The target is a TonB C-terminal domain-containing protein from Cytophagales.

Target sequence: MRRNRFLLVVYFCFMTTLCFGNEVVSDTLKNPKDHPNDIIFISVVDKWPEYIGGQKEMYKFISENVNQAVATKKGMVNLRFVIEKDGSIGDVEILRSLCPTCDEEAKRVIKLMPKWKPGQVNYRHVRCYYHMPIVFK

Starting minibinder sequence: MKKEEYLKKVKEYEKEGLIYQPKQAKEFIELFSEKKEEDYDKGIEFLKDVKEDLEKEAKKKGLPPDYFIKNQ

Folding the sequences together gives this model.
């Protein structure tokens, strides 16, 4: 089948996008989010991320904002969240569930937190995982 | 568990390389006005869950299981 030079160029770009997309994908197989520099555990930072006012103020905020009435069970939700480079709260993941309403309430309260002081490596703000328990009494 | 056993277990996690999370567990326990044995159990449960999460993340990245623990 014969195409003019203009259609060949368009077809070639489409085919090279698919094929060279796979070759460029070899560079993108290095998932930026899995790169050690994108999300760092607090254990390797120069400065730990901090709730403004310290952990005492953090637990006070949580206790003032958790609706204990949603819990169908006494216990604890263990979770992990990302403290972003700007101190905002990113993804929240449940590590140990207590009850469906407990889990959702724990996530809601974590997302309500004001901006944190972000973690730092070499004076640069980094994204950090932070582990925390939420108690339902 | 009794407070003595709790503190021994916390120290074992610290010897494995966890630094920040044992501090969190101690502060978490201090929020309880009465420190019942089940409260100490919750502190250890938290440390266990953190250790397992760090091990899982290392495995996802093809790293030794203790990579994110040992490099604290």
């Amino acid at each position: 089948m014969r195409r003019n030079r203009f259609l060949l160029v368009v077809y070639f770009c489409f085919m090279t996008t698919l094929c060279f997309g796979n070759e460029v994908v070899s560079d993108t197989l290095k998932n930026p989010k899995d790169h050690p520099n994108d999300i760092i555990f607090i254990s390797v930072v120069d400065k730990w991320p901090e709730y403004i006012g310290g952990q005492k103020e953090m637990y006070k905020f949580i206790s003032e904002n958790v609706n204990q009435a949603v819990a169908t069970k006494k216990g604890m939700v263990n979770l992990r969240f990302v403290i972003e480079k700007d101190g905002s709260i990113g993804d929240v993941e449940i590590l140990r569930s207590l009850c469906p309403t407990c889990d959702e309430e724990a996530k809601r309260v974590i997302k309500l937190m004001p901006k944190w002081k972000p973690g730092q490596v070499n004076y640069r703000h980094v994204r950090c995982y932070y582990h925390m328990p939420i108690v339902f009494k | 568990m009794k407070k003595e056993e709790y503190l021994k277990k916390v120290k074992e996690y610290e010897k494995e390389g966890l630094i920040y999370q044992p501090k969190q567990a101690k502060e978490f326990i201090e929020l309880f006005s009465e420190k019942k044995e089940e409260d100490y159990d919750k502190g250890i449960e938290f440390l266990k869950d953190v250790k397992e999460d760090l091990e899982k993340e290392a495995k996802k990245k093809g790293l030794p299981p203790d990579y994110f623990i040992k490099n604290q």

All structures and changes in binding described here are computational predictions, and none has been checked by experiment.

## Variant 1: positions 42 and 54

Mutating binder lysine 42 to phenylalanine and leucine 54 to serine is predicted to be neutral. Phe42 keeps the lysine's contacts with target Gly75 and Met76 and adds Val135, while the smaller Ser54 still touches target Phe41. The mutations may offset each other, or each may matter little. The starting design remains the best so far.

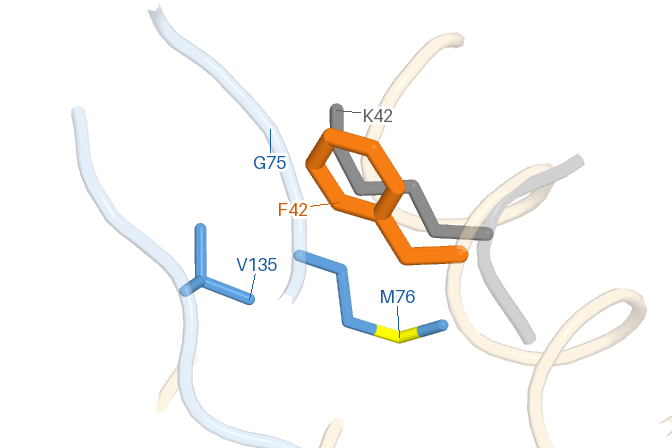
Lysine 42 (gray) to phenylalanine (orange), with target Gly75, Met76 and Val135 in blue. These views use one predicted model apiece and draw its polar contacts as dashes; the text goes by what most predictions agree on, which may be fewer bonds.

## Variant 2: position 50

Changing valine 50 to glutamine is expected to reduce affinity. Both side chains lie against target His131, but the binder shifts, and its Tyr20 gives up contact with target Ile42 and hydrogen bonds to Gln55 and Tyr130, bonding to His131 instead. A compact nonpolar residue seems to fit better here, and Val50 stays.

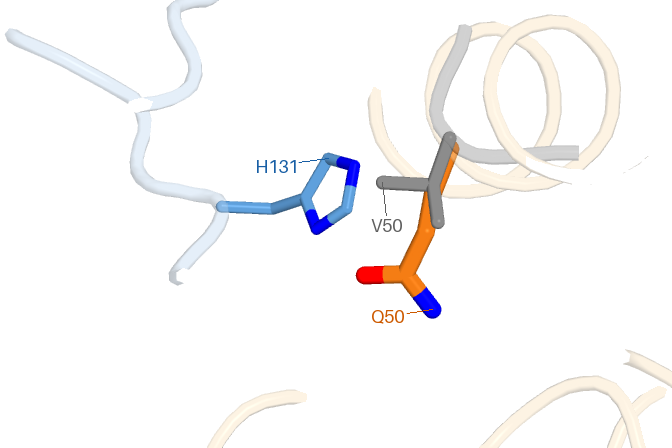
Valine 50 to glutamine, beside target His131.

## Variant 3: position 24

Glutamine 24 to phenylalanine leaves predicted binding about the same. A hydrogen bond to the backbone of target His131 gives way to ring packing against Pro133, and binder Tyr20 loses its bond to target Gln55. The nonpolar contact may roughly repay the polar losses. The mutation is not kept.

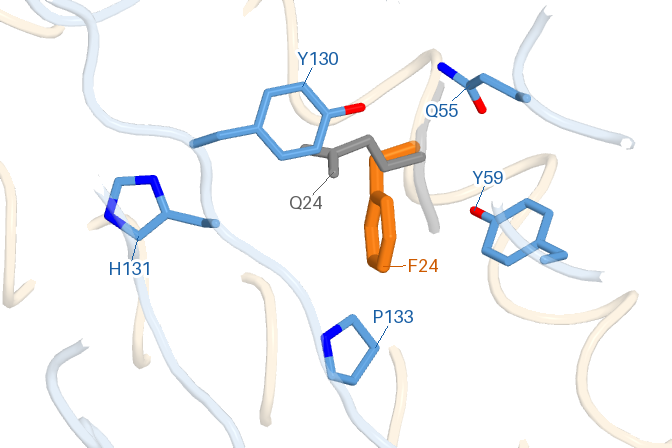
Glutamine 24 to phenylalanine, near target Tyr130, His131 and Pro133.

## Variant 4: positions 53 and 57

With aspartate 53 to tyrosine and glutamate 57 to tryptophan, the design is predicted to bind worse. Both original acids form salt bridges with target Arg80. In a shifted pose, the two new rings rest on target Phe41, and Tyr53 hydrogen bonds to target Glu93. This apparently does not make up for the lost charge pairing, and both acids stay.

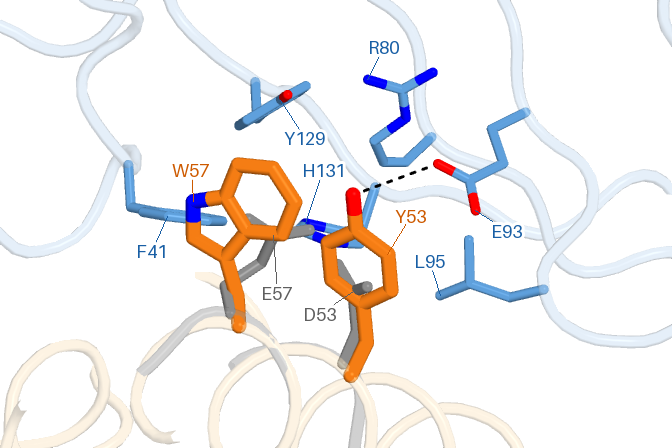
Aspartate 53 to tyrosine and glutamate 57 to tryptophan near target Phe41, Arg80 and Glu93, with the old binder overlaid on the new pose.

## Variant 5: positions 20 and 50

Tyrosine 20 to isoleucine together with valine 50 to histidine gives a predicted loss. Ile20 still meets target Trp48, but lacks the tyrosine's packing on Ile42 and Tyr130 and its hydrogen bonds to Gln55 and Tyr130. His50 gains a hydrogen bond to target His131, and the binder moves. Either mutation could be responsible, and neither is retained.

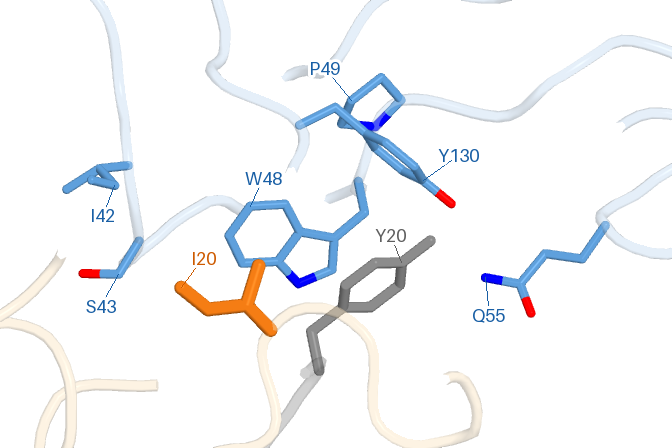
Tyrosine 20 to isoleucine, among target Ile42, Ser43, Trp48, Gln55 and Tyr130.

## Variant 6: position 27

The mutation of glutamate 27 to glutamine is expected to have little effect on affinity. The amide stays against target Gln55 and adds a hydrogen bond to it, perhaps worth little more than the bonds to water it replaces. The best design so far is unchanged.

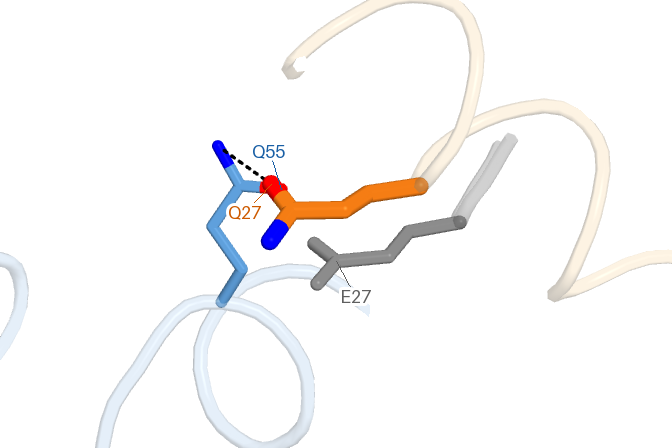
Glutamate 27 to glutamine, beside target Gln55.

## Variant 7: positions 42 and 68

Combining lysine 42 to phenylalanine with phenylalanine 68 to asparagine is expected to enhance affinity. Phe42 again reaches target Val135, while Asn68 preserves the contact with target Phe41 and the backbone hydrogen bond to Ser43. Elsewhere, binder Phe28 and Phe46 pick up target Tyr59 and Met76, respectively, and binder Asp39 forms a salt bridge with target Lys137. The gain cannot be assigned to either mutation alone. Both are carried forward in the new best design so far.

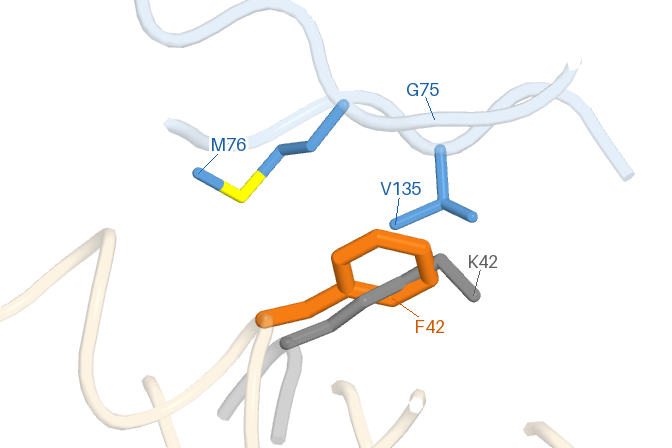
Lysine 42 to phenylalanine, against target Gly75, Met76 and Val135.

## Variant 8: position 32

Phenylalanine 32 to tyrosine is predicted to be beneficial. The phenylalanine lies against target Lys137, whereas the tyrosine settles among Tyr59, Ile62 and Val135. This more hydrophobic setting probably suits an aromatic ring, enough to outweigh the loss of the three contacts just gained by binder Phe28, Asp39 and Phe46. Tyr32 joins the best design so far.

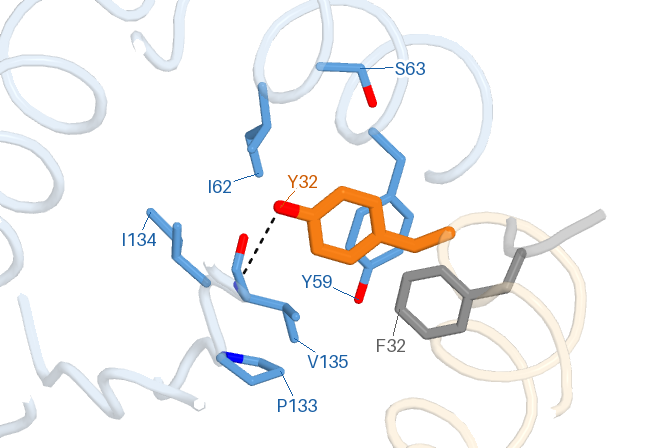
Phenylalanine 32 to tyrosine near target Tyr59, Ile62 and Val135, with the old binder overlaid on the new pose.

## Variant 9: positions 20 and 63

Mutating tyrosine 20 to leucine and leucine 63 to proline brings a large predicted loss. Leu20 keeps target Ile42 and Trp48 but neither touches nor bonds to Tyr130, and Pro63 lets go of target Leu29. The binder shifts, and its Asn68 and Gln72 lose their contacts around target Phe41 and Ser43. As in variant 5, an aliphatic residue may be a poor substitute for Tyr20, though proline could also distort the binder's loop. Both mutations are dropped.

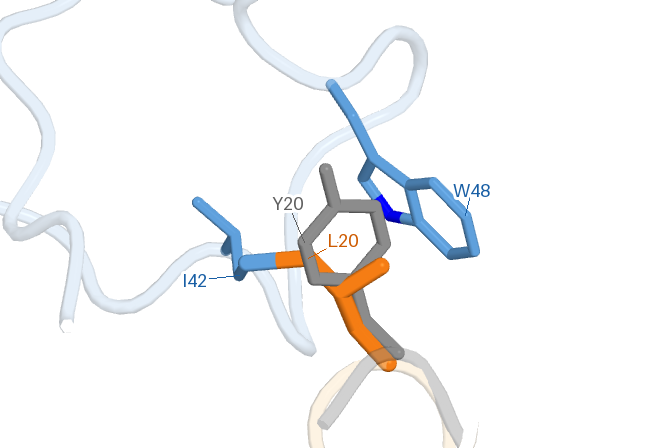
Tyrosine 20 to leucine beside target Ile42 and Trp48, with the old binder overlaid on the new pose.

## Variant 10: positions 49 and 53

Aspartate 49 to histidine plus aspartate 53 to tryptophan is predicted to be deleterious. His49 hydrogen bonds to target Asn78 and Arg96, and Trp53 spreads onto target Phe41 and Tyr129. However, the aspartates' salt bridges to target Arg96 and Arg80 disappear, as does the one from binder Glu57 to Arg80. Broader packing again seems a poor trade for complementary charge, so the aspartates remain.

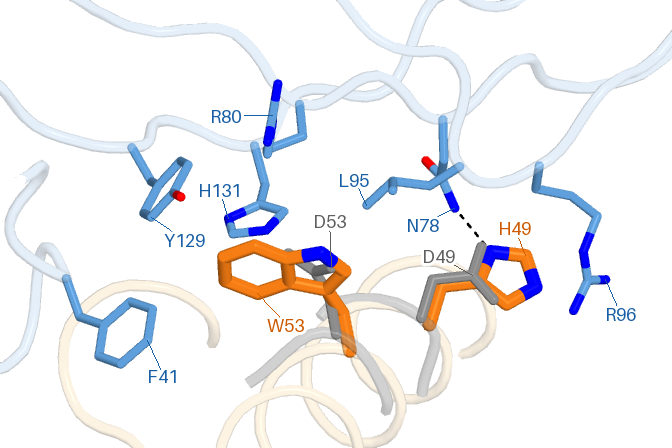
Aspartate 49 to histidine and aspartate 53 to tryptophan, with target Phe41, Asn78, Arg80, Arg96 and Tyr129.

## Variant 11: position 42

Reverting phenylalanine 42 to lysine makes no appreciable difference to predicted affinity. The lysine now touches the same target residues, Gly75, Met76 and Val135, presumably through its hydrocarbon stem. This hints that Asn68 matters more in variant 7, although the design has since acquired Tyr32. The best design so far keeps Phe42.

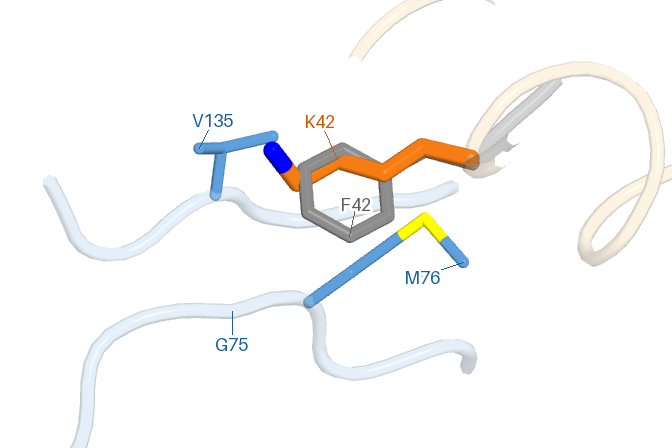
Phenylalanine 42 to lysine, against target Gly75, Met76 and Val135.

## Variant 12: position 53

On its own, aspartate 53 to leucine is expected to reduce affinity sharply. Leucine still lies against target Arg80 and Leu95, but cannot form the salt bridge to Arg80 or the hydrogen bond to His131. Binder Glu45 and Phe46 also lose packing on target Arg96 and Asn78, respectively. The single mutation suggests that the carboxylate is what counts, consistent with variants 4 and 10. Asp53 is retained.

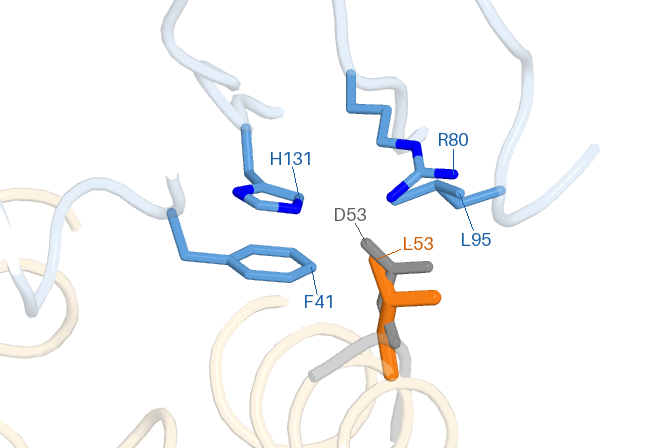
Aspartate 53 to leucine, among target Phe41, Arg80, Leu95 and His131.

## Variant 13: positions 46 and 50

The variant carrying phenylalanine 46 to valine and valine 50 to arginine is predicted to bind far worse. Before the change, Phe46 covers target Asn78, His131, Met132 and Pro133, and Val50 also meets His131. Afterward, the binder cannot be placed reliably, so there are no new contacts to interpret. Removing a central ring and adding a long charged side chain nearby could each disrupt the fit. The pair is discarded.

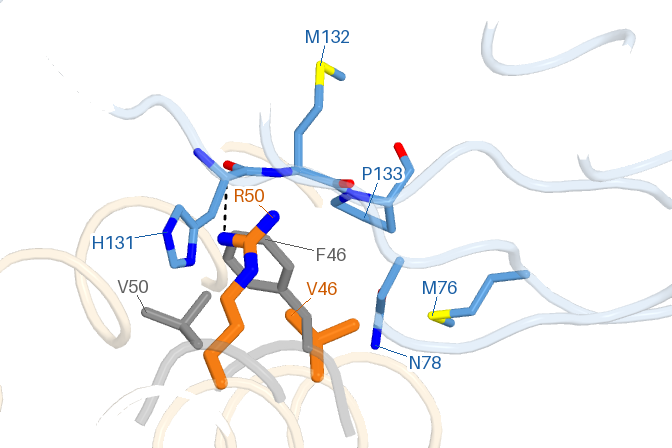
Phenylalanine 46 to valine and valine 50 to arginine, with target Asn78, His131, Met132 and Pro133.

## Variant 14: position 21

Changing glutamine 21 to serine is predicted to be neutral. The glutamine only grazes target Ile42 and His131, and serine makes no lasting contact, so there seems little to lose. Gln21 stays.

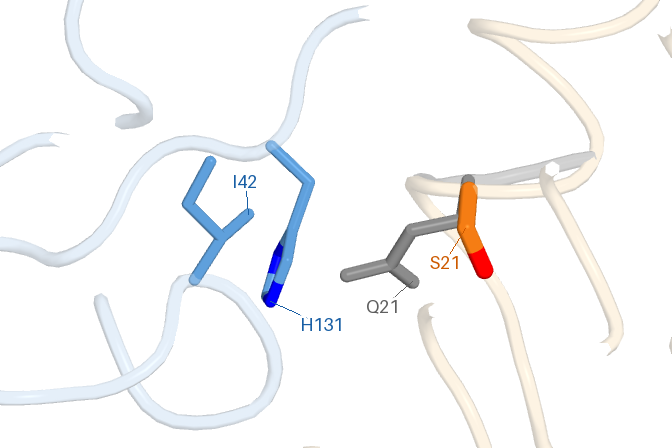
Glutamine 21 to serine, near target Ile42 and His131.

## Variant 15: position 24

For glutamine 24 to tryptophan, the predicted loss is large. The indole touches target Gln55, Met58, Tyr59 and Pro133 and hydrogen bonds to Tyr130, while the bond to the His131 backbone disappears and binder Leu31 leaves target Tyr59. These contacts do not readily explain the size of the loss. Since phenylalanine is tolerated in variant 3 without that backbone bond, tryptophan may simply be too bulky. It is not adopted.

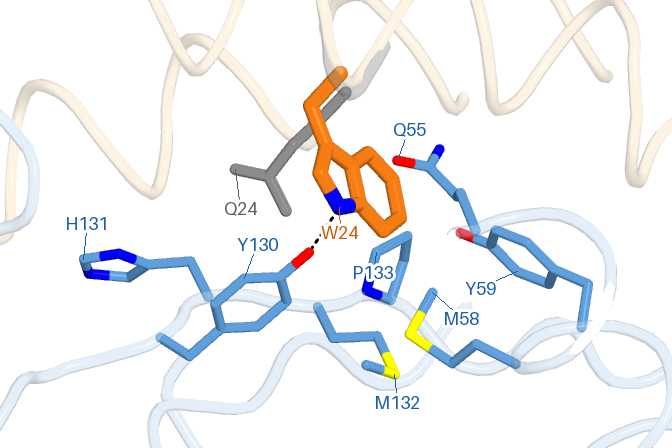
Glutamine 24 to tryptophan, among target Gln55, Met58, Tyr59, Tyr130 and Pro133.

## Variant 16: position 61

Lysine 61 to arginine yields a predicted gain. The lysine only brushes target Leu29. Arginine forms a salt bridge with target Asp34, bonds to the backbone of Ile39, rests on Phe41 and makes a backbone hydrogen bond with Lys33. Its flat guanidinium group, with several hydrogen bond donors, probably suits this mix of acid, backbone and ring. Meanwhile, binder Tyr20 switches its hydrogen bonding from target Tyr130 to His131. This variant becomes the best design so far.

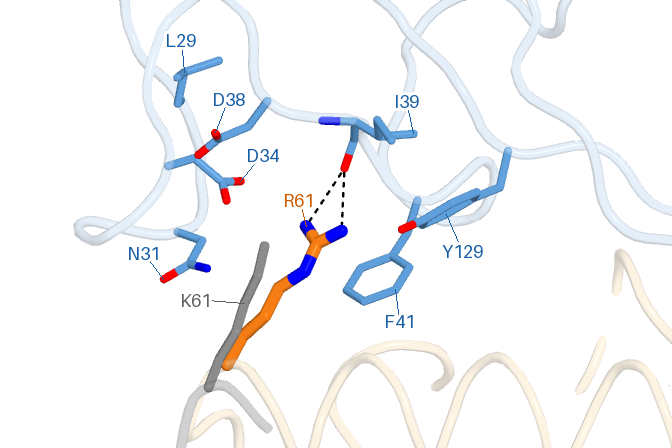
Lysine 61 to arginine, with target Leu29, Asp34, Ile39 and Phe41.

## Variant 17: positions 24 and 57

Pairing glutamine 24 to lysine with glutamate 57 to arginine is expected to reduce affinity. Lys24 still touches target Tyr130 but loses the hydrogen bond that Gln24 now makes there. Arg57 replaces a salt bridge to target Arg80 with a nearby like charge and gives up a hydrogen bond to Tyr129. Repulsion is a plausible cause, though the two mutations are not separated. Neither is kept.

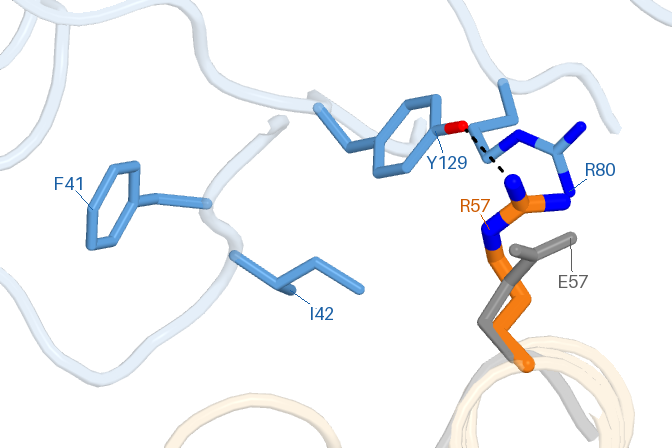
Glutamate 57 to arginine, near target Phe41, Arg80 and Tyr129.

## The resulting design

The best design overall is variant 16: MKKEEYLKKVKEYEKEGLIYQPKQAKEFIELYSEKKEEDYDFGIEFLKDVKEDLEKEAKKRGLPPDYNIKNQ

It carries phenylalanine 32 to tyrosine, lysine 42 to phenylalanine, lysine 61 to arginine and phenylalanine 68 to asparagine. It is predicted to bind far better than the starting design, and its interface is modelled with confidence.

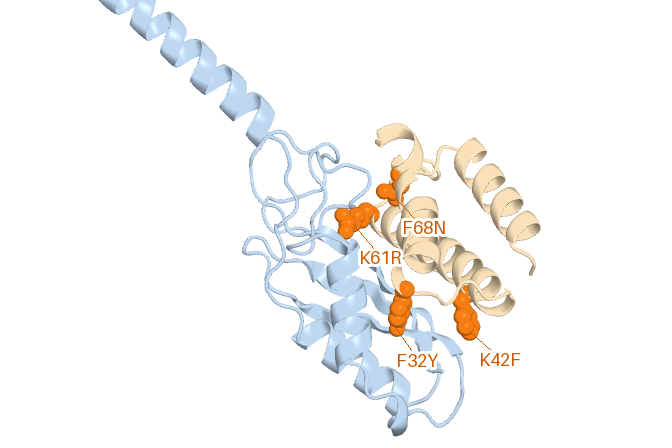
The final complex, with the target in pale blue, the binder in pale orange and the side chains that differ from the start as orange spheres.

The predictions favor acids at binder positions 49, 53 and 57, facing target Arg96 and Arg80. The evidence is clearest for Asp53, since the other two change only in double mutations. Beside these acids, the favored binder has an aromatic Phe46 over target His131 to Pro133 and a small nonpolar Val50 against His131. Binder Tyr20 supplies both packing and hydrogen bonding around target Trp48, Tyr130 and His131, though support for it and for Phe46 also comes from double mutations.

Farther out, the predictions favor tyrosine at binder position 32, against target Tyr59 and Val135, and arginine at 61, reaching target Asp34, Ile39 and Phe41. Asparagine is accommodated at binder position 68, while 21, 27 and 42 tolerate the alternatives tried. The predictions argue against trading the acids for hydrophobic bulk, placing positive charge beside target Arg80, shrinking the binder's rings at 20 or 46, putting a larger polar residue at 50, or introducing tryptophan at 24, even where such a change adds contacts.